Editing a nanobody against the EF-Tu C-terminal domain

The surface covered by this nanobody was a patch of beta strands and bordering loops on a gammaproteobacterial translation elongation factor EF-Tu/EF1A C-terminal domain-containing protein. All structures and effects here were computed, with each effect judged from a predicted interface rather than measured.

Target sequence: MDLVITFTSPSDGGREHLPDLLGGQYRPHVVDGRPRDEYLGVQFVGCSVTPDFNVEIPVTVRLPYKGVDYSAPKVGARFIIKEGGKTVGGGRVAKL

Starting nanobody: EVQLVESGGGLVQAGGSLRLSCVASGITIKNDALAWYRQPPGNERDWVATIIGSKLDYADSVKGRFTVSRDNAKNTLYLQMNSLEPEDTATYYCWDFENRIWGQGTLVTVSS

Structure prediction before any mutation:
């Protein structure tokens, strides 16, 4: 699944440092505006640009968790990125 | 009790302007990721704009015509809508991603 994301800067309450987007170790949750509001765990596996805060970053994620309903996201769906209770950014679905 | 209440909708002629308000109670929205959505008659709810921190994003159909702002002292999210077109006719909703709540909506009708 391809996303376009933005990481919130430290001054806006985001991360102090950008995560590693390529190694498969960054596994945050995404939250969208659907009824029943499920947190969806994703695994970051690809990024074709140099990441920075407050810029749009095209990324590729895997949907690794069994029993999670990943069928609801649509192209253009908007979401925030959460690490536990902390919002670290947001984005949209670019390609399923 | 947590609520978002939209207001400022109404009937306006094409080319006109409206400012929508979304007043929050029971929560403070100053650090929240917030959005405006709209639902045209007989259609699905479509994304209009998002504010996350200082970043503002707009749907292509409204860029240059709509402006989102936040007044933390009034705990209120605004949508300034200029150069309105009949295609902007919809019920407008605010959404708080953090608290996962919708407002009740405010109807905007743009006549030709």
């Amino acid at each position: 699944m391809d996303l376009v994301i933005t990481f919130t800067s430290p001054s806006d309450g985001g991360r102090e440092h950008l995560p590693d987007l390529l190694g498969g170790q960054y596994r945050p949750h995404v939250v969208d505006g659907r009824p029943r509001d499920e947190y969806l765990g994703v695994q970051f596996v690809g990024c074709s640009v140099t990441p920075d805060f407050n810029v749009e970053i095209p990324v590729t994620v895997r949907l690794p968790y069994k029993g999670v309903d990943y069928s609801a996201p649509k192209v253009g769906a908007r979401f925030i990125i959460k690490e536990g209770g902390k919002t670290v950014g947001g984005g949209r679905v670019a390609k399923l | 009790e947590v609520q978002l209440v939209e207001s400022g909708g109404g009937l306006v002629q094409a080319g006109g302007s409206l400012r929508l308000s979304c007043v929050a109670s029971g929560i403070t929205i100053k650090n929240d990721a917030l959005a405006w959505y709209r639902q045209p008659p007989g259609n699905e709810r479509d994304w209009v704009a998002t504010i996350i921190g200082s970043k503002l994003d707009y749907a292509d159909s409204v860029k240059g015509r709509f402006t989102v702002s936040r007044d933390n002292a009034k705990n209120t999210l605004y949508l300034q809508m200029n150069s309105l077109e009949p295609e902007d006719t919809a019920t407008y909703y605010c959404w708080d991603f953090e608290n996962r709540i919708w407002g009740q909506g405010t109807l905007v009708t743009v006549s030709s």

Numbering runs sequentially along each chain, without an antibody scheme. At the start, CDR3 lay across target Phe79, Ile80 and the loop around Gly33, while CDR2 reached target Thr6 and Asp12. Each step edited the best design so far, called the parent. Edited residues are the binder's, and the partners they touch are the target's.

Step 1. Ile52Arg and Gly53Ala changed CDR2 residues that grazed the target near Ile80 and Asp12, and Glu98Asp shortened a CDR3 residue that salt-bridged Lys82 and hydrogen-bonded Thr87. The variant came out far behind in the prediction. It had no reliable pose, so no cause could be assigned.

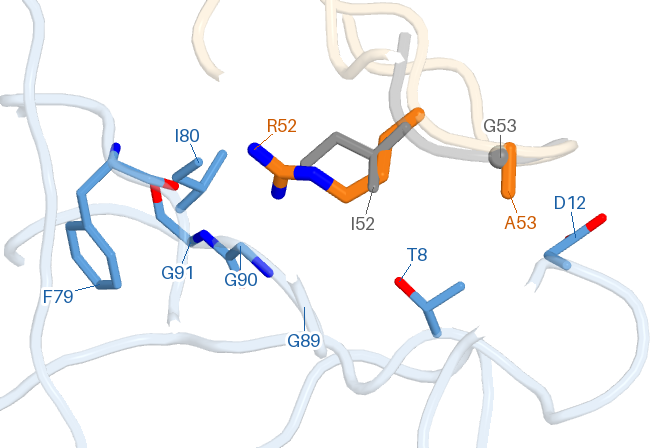
Ile52Arg and Gly53Ala overlaid on the parent's pose near Thr8, Asp12 and Ile80, with old side chains gray, new ones orange and target residues blue. Here and below, any dashes link polar atoms that lie close in one sampled model; the text goes by what most predictions agree on, which may be fewer bonds.

Step 2. Ala33Ser altered a CDR1 residue skimming Ile80, Lys55Trp one resting on Thr6, and Phe97Trp one lying against Asp32, Arg78, Phe79 and Ile80. This set ranked far higher and became the parent. Ser33 packed against Ile80, Trp55 added Thr8, Trp97 added Val31, and binder Asp57 gained a salt bridge to Arg78. The broad indole rings probably covered the strands better, though no edit was tested alone.

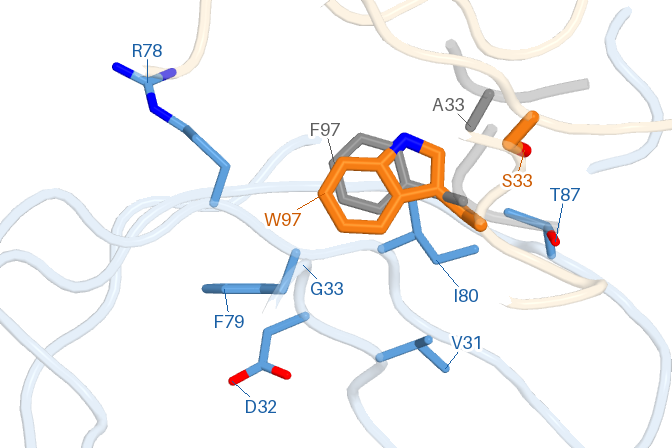
Phe97Trp and Ala33Ser beside target Val31, Arg78, Phe79 and Ile80.

Step 3. Ser33Thr added a methyl beside Ile80, and Ser54Ala removed a hydroxyl from a residue hydrogen-bonded to Asp12. The pair was predicted to be strongly deleterious. Thr33 gained a hydrogen bond to Thr87, but Ala54 merely leaned on Asp12, and binder Ile52 lost Ile80. Lost hydrogen bonding or crowding at Ile80 could have been responsible.

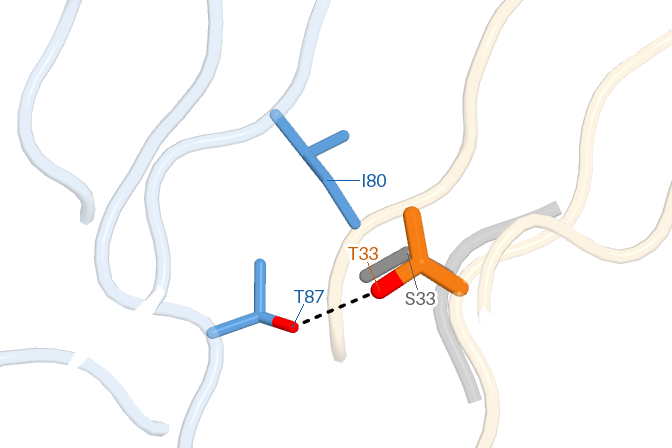
Ser33Thr with target Ile80 and Thr87.

Step 4. Leu56Ile changed a residue without a stable contact, while Arg100Ala trimmed one that touched Val31, Arg36 and Tyr39 and hydrogen-bonded the Arg34 backbone. The variant outperformed the parent in silico and replaced it. Ala100 only brushed Gly33, Ile56 stayed clear, and binder Trp55 gained Asp12. Removing a long cation from a loop with its own arginines may have helped.

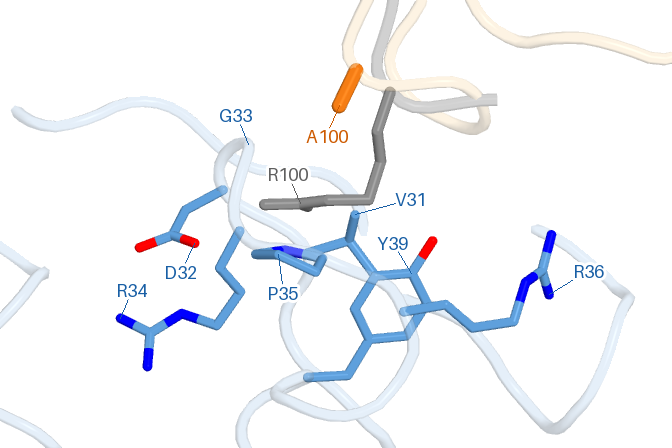
Arg100Ala beside target Val31, Arg34, Arg36 and Tyr39.

Step 5. Ser33Ala at Ile80 came with Trp55Arg, which removed the ring over Thr6, Thr8 and Asp12, and Glu98Asp at Lys82 and Thr87. Together they ranked far lower. Ala33 kept Ile80, but Arg55 retained only Thr6 while bonding to the target's Asn54 backbone. Asp98 lost Thr87 and binder Asp57 lost Arg78, suggesting a loosening at several points.

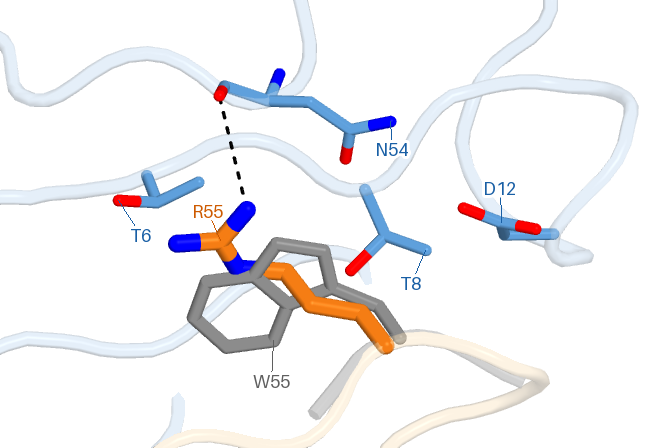
Trp55Arg with target Thr6, Thr8, Asp12 and Asn54.

Step 6. Ser33Tyr and Gly53Lys enlarged small residues next to Ile80 and Asp12, respectively. They were computed to be highly unfavorable. No trustworthy complex emerged, perhaps because one site or both lacked room for so large a side chain.

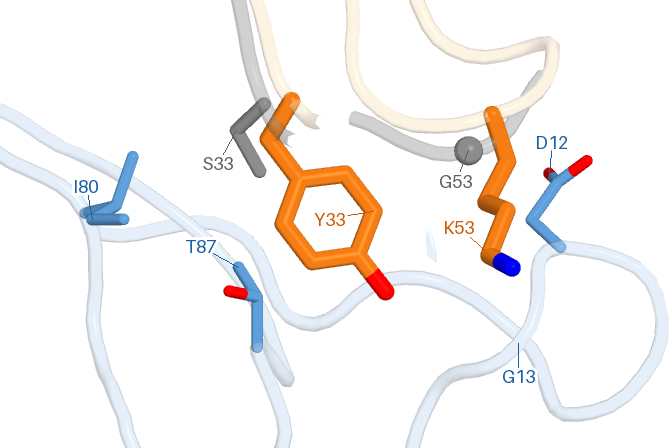
Ser33Tyr and Gly53Lys near target Asp12, Gly13 and Ile80.

Step 7. Asp57Trp replaced an acid that paired with Arg78 but also sat near Glu56, and Trp97Gln replaced the ring over Phe79 and Ile80. The design badly underperformed in silico. Its placement was uncertain, plausibly because it gave up both a salt bridge and central hydrophobic packing.

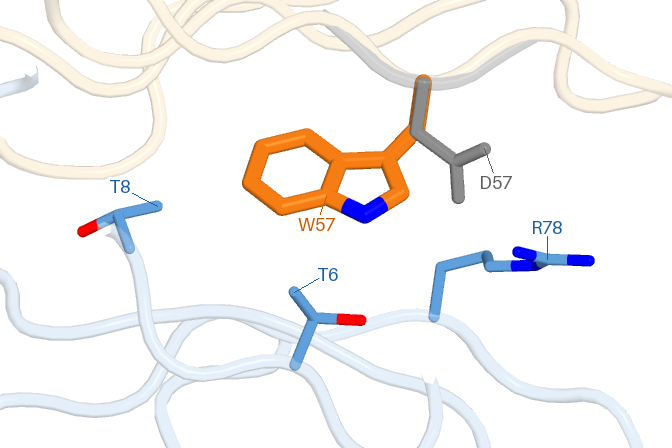
Asp57Trp overlaid on the parent's pose near target Thr6, Thr8 and Arg78.

Step 8. Thr50Ser altered a marginal neighbor of Ile80, Asp57Arg reversed the charge facing Arg78, and Glu98Tyr removed the acid facing Lys82. The prediction put this combination far behind. There was no dependable pose to inspect, but both basic target residues had lost their acidic partners, a likely cost.

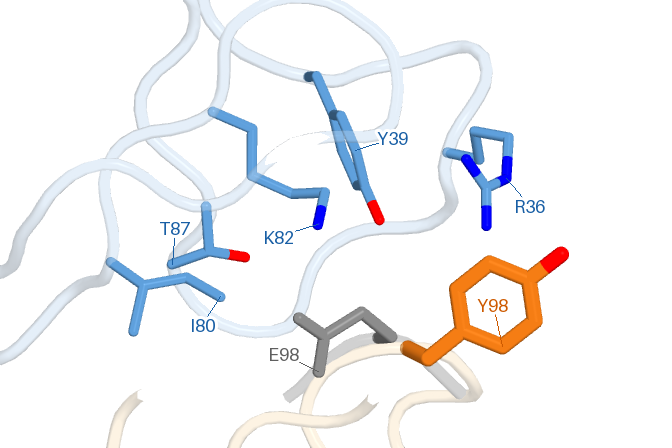
Glu98Tyr overlaid on the parent's pose near target Tyr39, Lys82 and Thr87.

Step 9. Ser33Lys put a long cation beside Ile80, Asp57Asn neutralized the partner of Arg78, and Glu98Asp shortened the partner of Lys82. The result ranked far below the parent. It could not be placed with confidence; a lysine against hydrophobic Ile80 was one suspect.

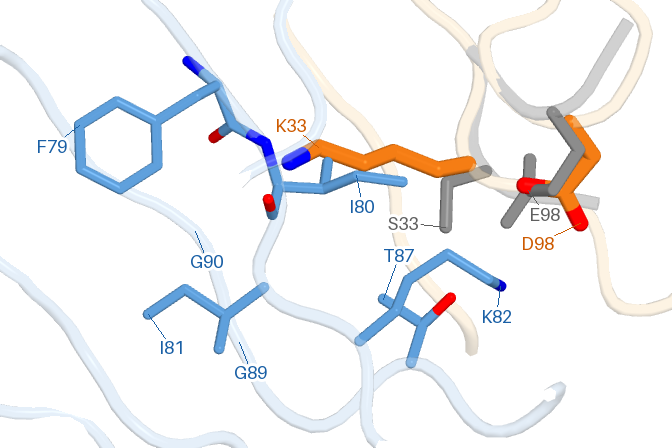
Ser33Lys and Glu98Asp overlaid on the parent's pose near target Ile80, Lys82 and Thr87.

Step 10. Ser54Thr changed the residue bonded to Asp12, and Glu98Tyr the one bonded to Lys82 and Thr87. The computed effect was strongly unfavorable. Thr54 preserved its hydrogen bond, whereas Tyr98 only rested against Lys82. Binder Ser33 picked up Thr87, but that apparently could not make up for losing the glutamate's interactions.

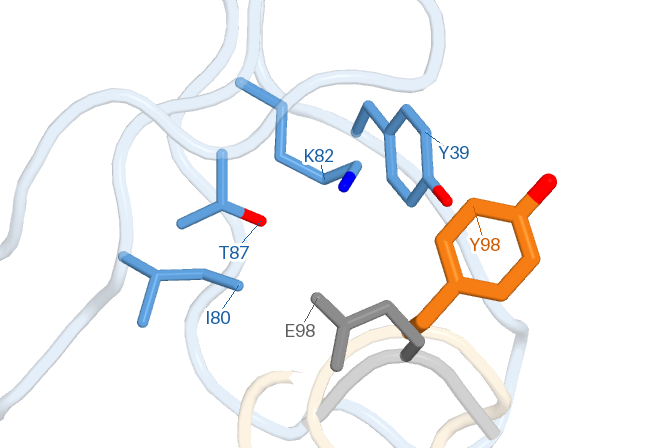
Glu98Tyr with target Tyr39, Ile80, Lys82 and Thr87.

Step 11. Trp55Arg again replaced the ring over Thr6, Thr8 and Asp12, now alongside Asn99Ser at a position with no lasting contact. This variant came out behind in the prediction. Arg55 touched Thr6 and Asp12 and hydrogen-bonded target Asn54, but missed Thr8. As in step 5, binder Asp57 lost Arg78, hinting that the tryptophan helped seat CDR2.

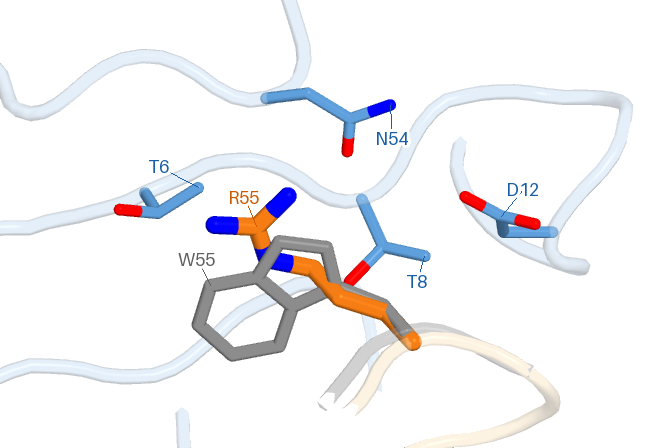
Trp55Arg among target Thr6, Thr8, Asp12 and Asn54.

Step 12. Ile52Asn changed a residue packed against Thr8, Ile80, Thr87 and Gly89, Trp55Ser shrank the ring over Thr6 and Thr8, and Glu98Ala removed the partner of Lys82. These edits were predicted to be severely deleterious. No convincing pose remained, probably because so much packing and a charge pair went at once.

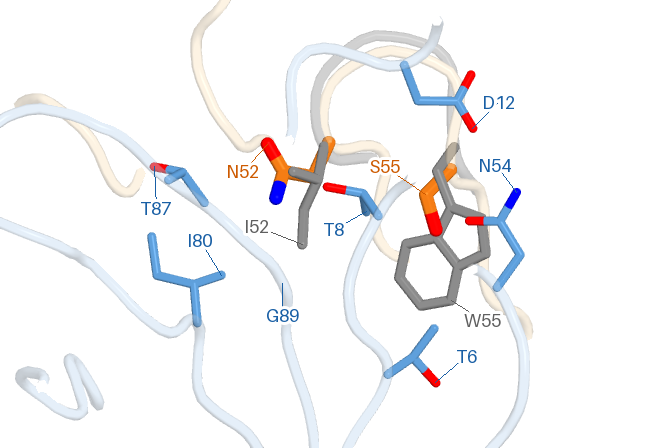
Ile52Asn and Trp55Ser overlaid on the parent's pose near target Thr6, Thr8 and Ile80.

Step 13. Trp95Glu put an acid in place of a CDR3 ring lying on Gly33, and Glu98Asp shortened the link to Lys82 and Thr87. The pair ranked much lower. Asp98 kept both interactions and Glu95 still touched Gly33, though binder Trp97 lost Asp32 and Trp55 lost Asp12. A partly buried charge near the target's acidic Asp32 may have been the problem.

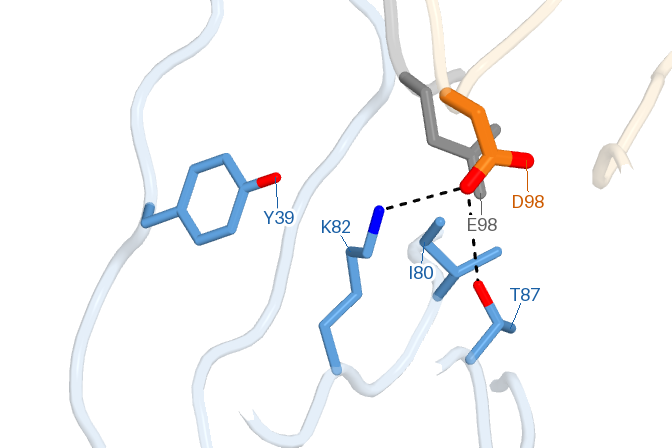
Glu98Asp with target Tyr39, Ile80, Lys82 and Thr87.

Step 14. Trp97Phe and Ala100Arg restored starting residues, one over Arg78, Phe79 and Ile80 and the other just brushing Gly33. The double reversion underperformed in silico. Phe97 lost Arg78, while Arg100 touched Val31 and Arg36 and salt-bridged Asp37. The result agreed with steps 2 and 4 without separating the positions, and showed that an extra salt bridge need not bring a net gain.

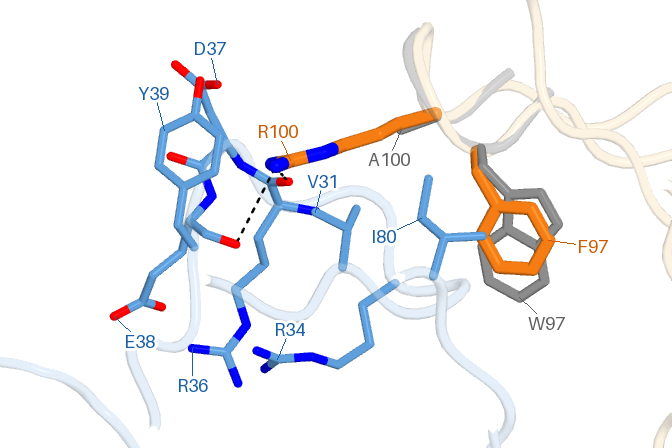
Trp97Phe and Ala100Arg near target Val31, Arg36, Asp37 and Ile80.

Step 15. Ile52Tyr, Ser54Tyr and Glu98His placed rings at positions that contacted Ile80, Asp12 and Lys82, respectively. The design came out far behind in the prediction. Tyr52 reached Gly90 but left Ile80, Tyr54 hydrogen-bonded Asp12 only through the backbone, and His98 hydrogen-bonded Lys82 and Tyr39. These contacts were probably poor substitutes for the aliphatic packing and salt bridge.

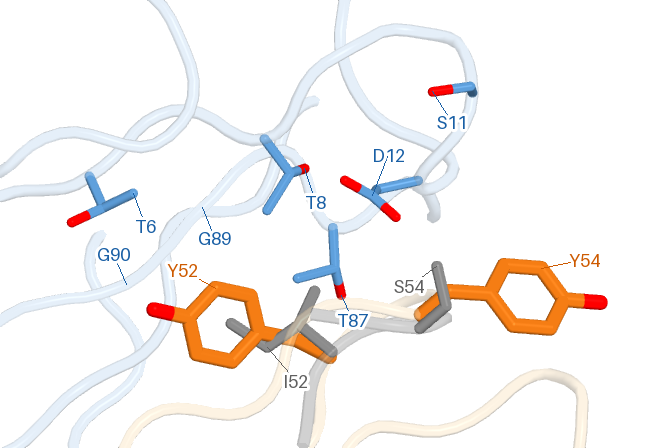
Ile52Tyr and Ser54Tyr near target Thr8, Asp12, Gly89 and Gly90.

Step 16. Thr50Arg and Ile52Tyr enlarged residues that grazed and packed against Ile80, respectively, and Gly53Ala added a methyl near Asp12. They were computed to be very unfavorable. The binding mode was unresolved, so overcrowding around Ile80 remained only a guess.

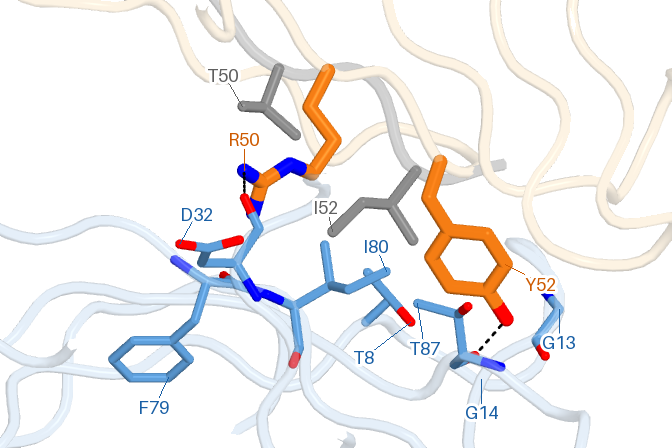
Ile52Tyr and Thr50Arg near target Thr8, Phe79, Ile80 and Thr87.

Step 17. Gly53Asn added an amide where the binder had skimmed Asp12, and Trp95Leu reduced the side chain on Gly33. The pair was predicted to be beneficial and became the parent. Asn53 packed against Asp12 and hydrogen-bonded its backbone, while Leu95 kept Gly33. Binder Trp97 also reached Gly33, and Glu98 added a backbone hydrogen bond to Tyr39, suggesting that the smaller leucine let CDR3 settle closer.

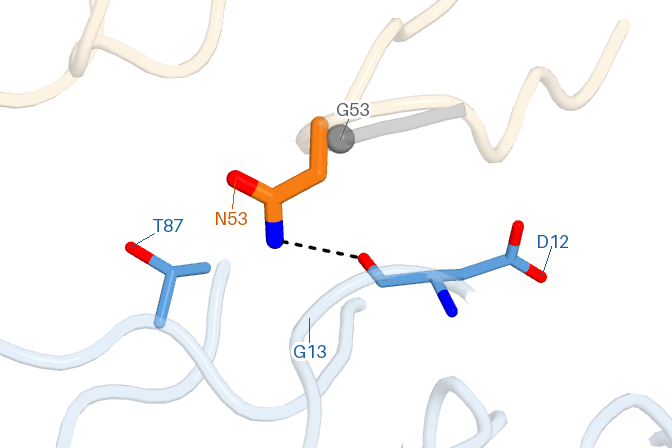
Gly53Asn with target Asp12, Gly13 and Thr87.

Step 18. Asn53Thr changed the residue bonded to the Asp12 backbone, and Leu95Gln made the contact with Gly33 polar. This variant ranked far lower. Thr53 kept its contacts and Gln95 even hydrogen-bonded the Gly33 backbone, but binder Trp97 lost Asp32 and Glu98 lost Tyr39. The glutamine may have unsettled CDR3.

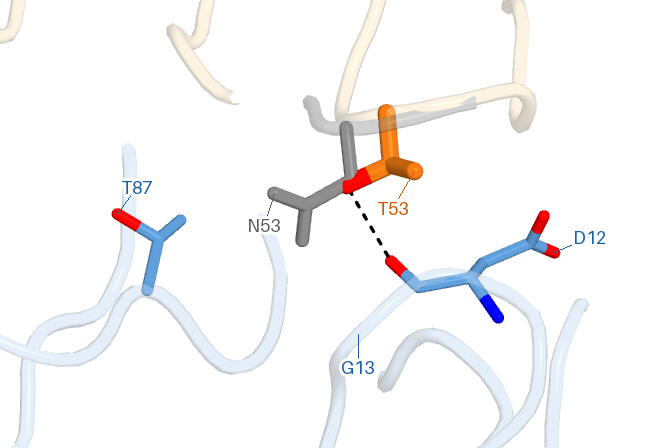
Asn53Thr with target Asp12, Gly13 and Thr87.

Step 19. Asn53Gln lengthened the amide at Asp12, again with Leu95Gln at Gly33. The design underperformed by a wide margin in silico. Gln53 lost the hydrogen bond, and Gln95 made only glancing contact with Asp32 and Gly33. With steps 13 and 18, this suggested a nonpolar preference at position 95, although position 53 may also have contributed.

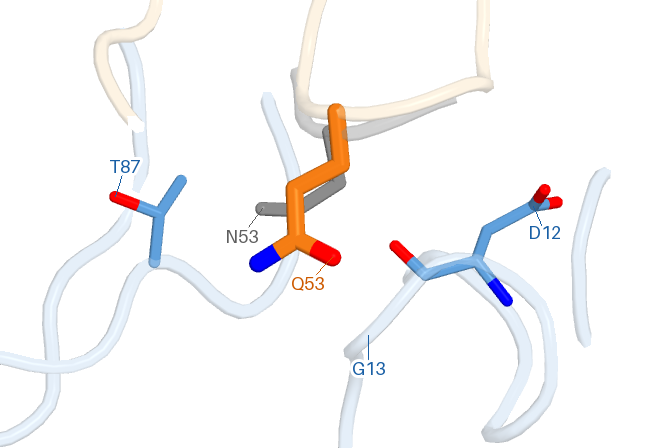
Asn53Gln with target Asp12, Gly13 and Thr87.

The best design came from step 17 and carried Ala33Ser, Gly53Asn, Lys55Trp, Leu56Ile, Trp95Leu, Phe97Trp and Arg100Ala. It ranked far above the start, with a confidently predicted interface.

Final nanobody: EVQLVESGGGLVQAGGSLRLSCVASGITIKNDSLAWYRQPPGNERDWVATIINSWIDYADSVKGRFTVSRDNAKNTLYLQMNSLEPEDTATYYCLDWENAIWGQGTLVTVSS

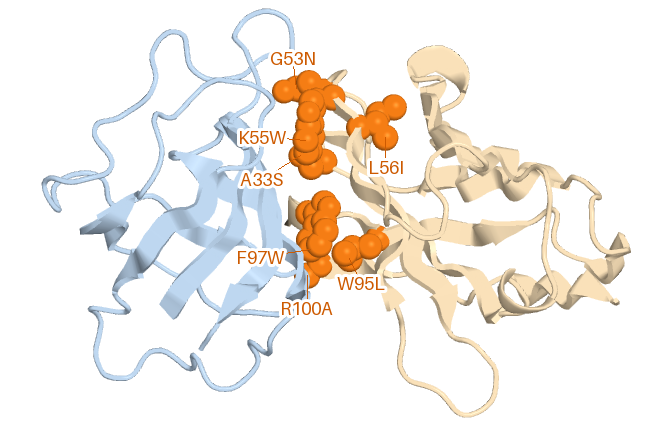
The final complex, with the target pale blue, the binder pale orange and side chains differing from the start as orange spheres.

Edits always came in groups, so each positional preference is an inference. On the target's strands, the predictions favored Trp97 over Arg78, Phe79 and Ile80, Trp55 over Thr6 and Thr8, and aliphatic Ile52 with small Ser33 against Ile80. On its loops, they favored compact hydrogen-bonding Asn53 and Ser54 at Asp12, nonpolar Leu95 on Gly33, and small Ala100 beside Arg34 and Pro35.

They also favored acids opposite the target's basic residues: Asp57 at Arg78 and especially Glu98 at Lys82, since every variant replacing it, even with aspartate, ranked far lower. The framework contacts, Glu44 with Lys74 and Trp47 with Arg78, went untested. The predictions argued against bulk or positive charge around Ile80, polar side chains at binder positions 95 and 97, and trading broad packing for an added hydrogen bond.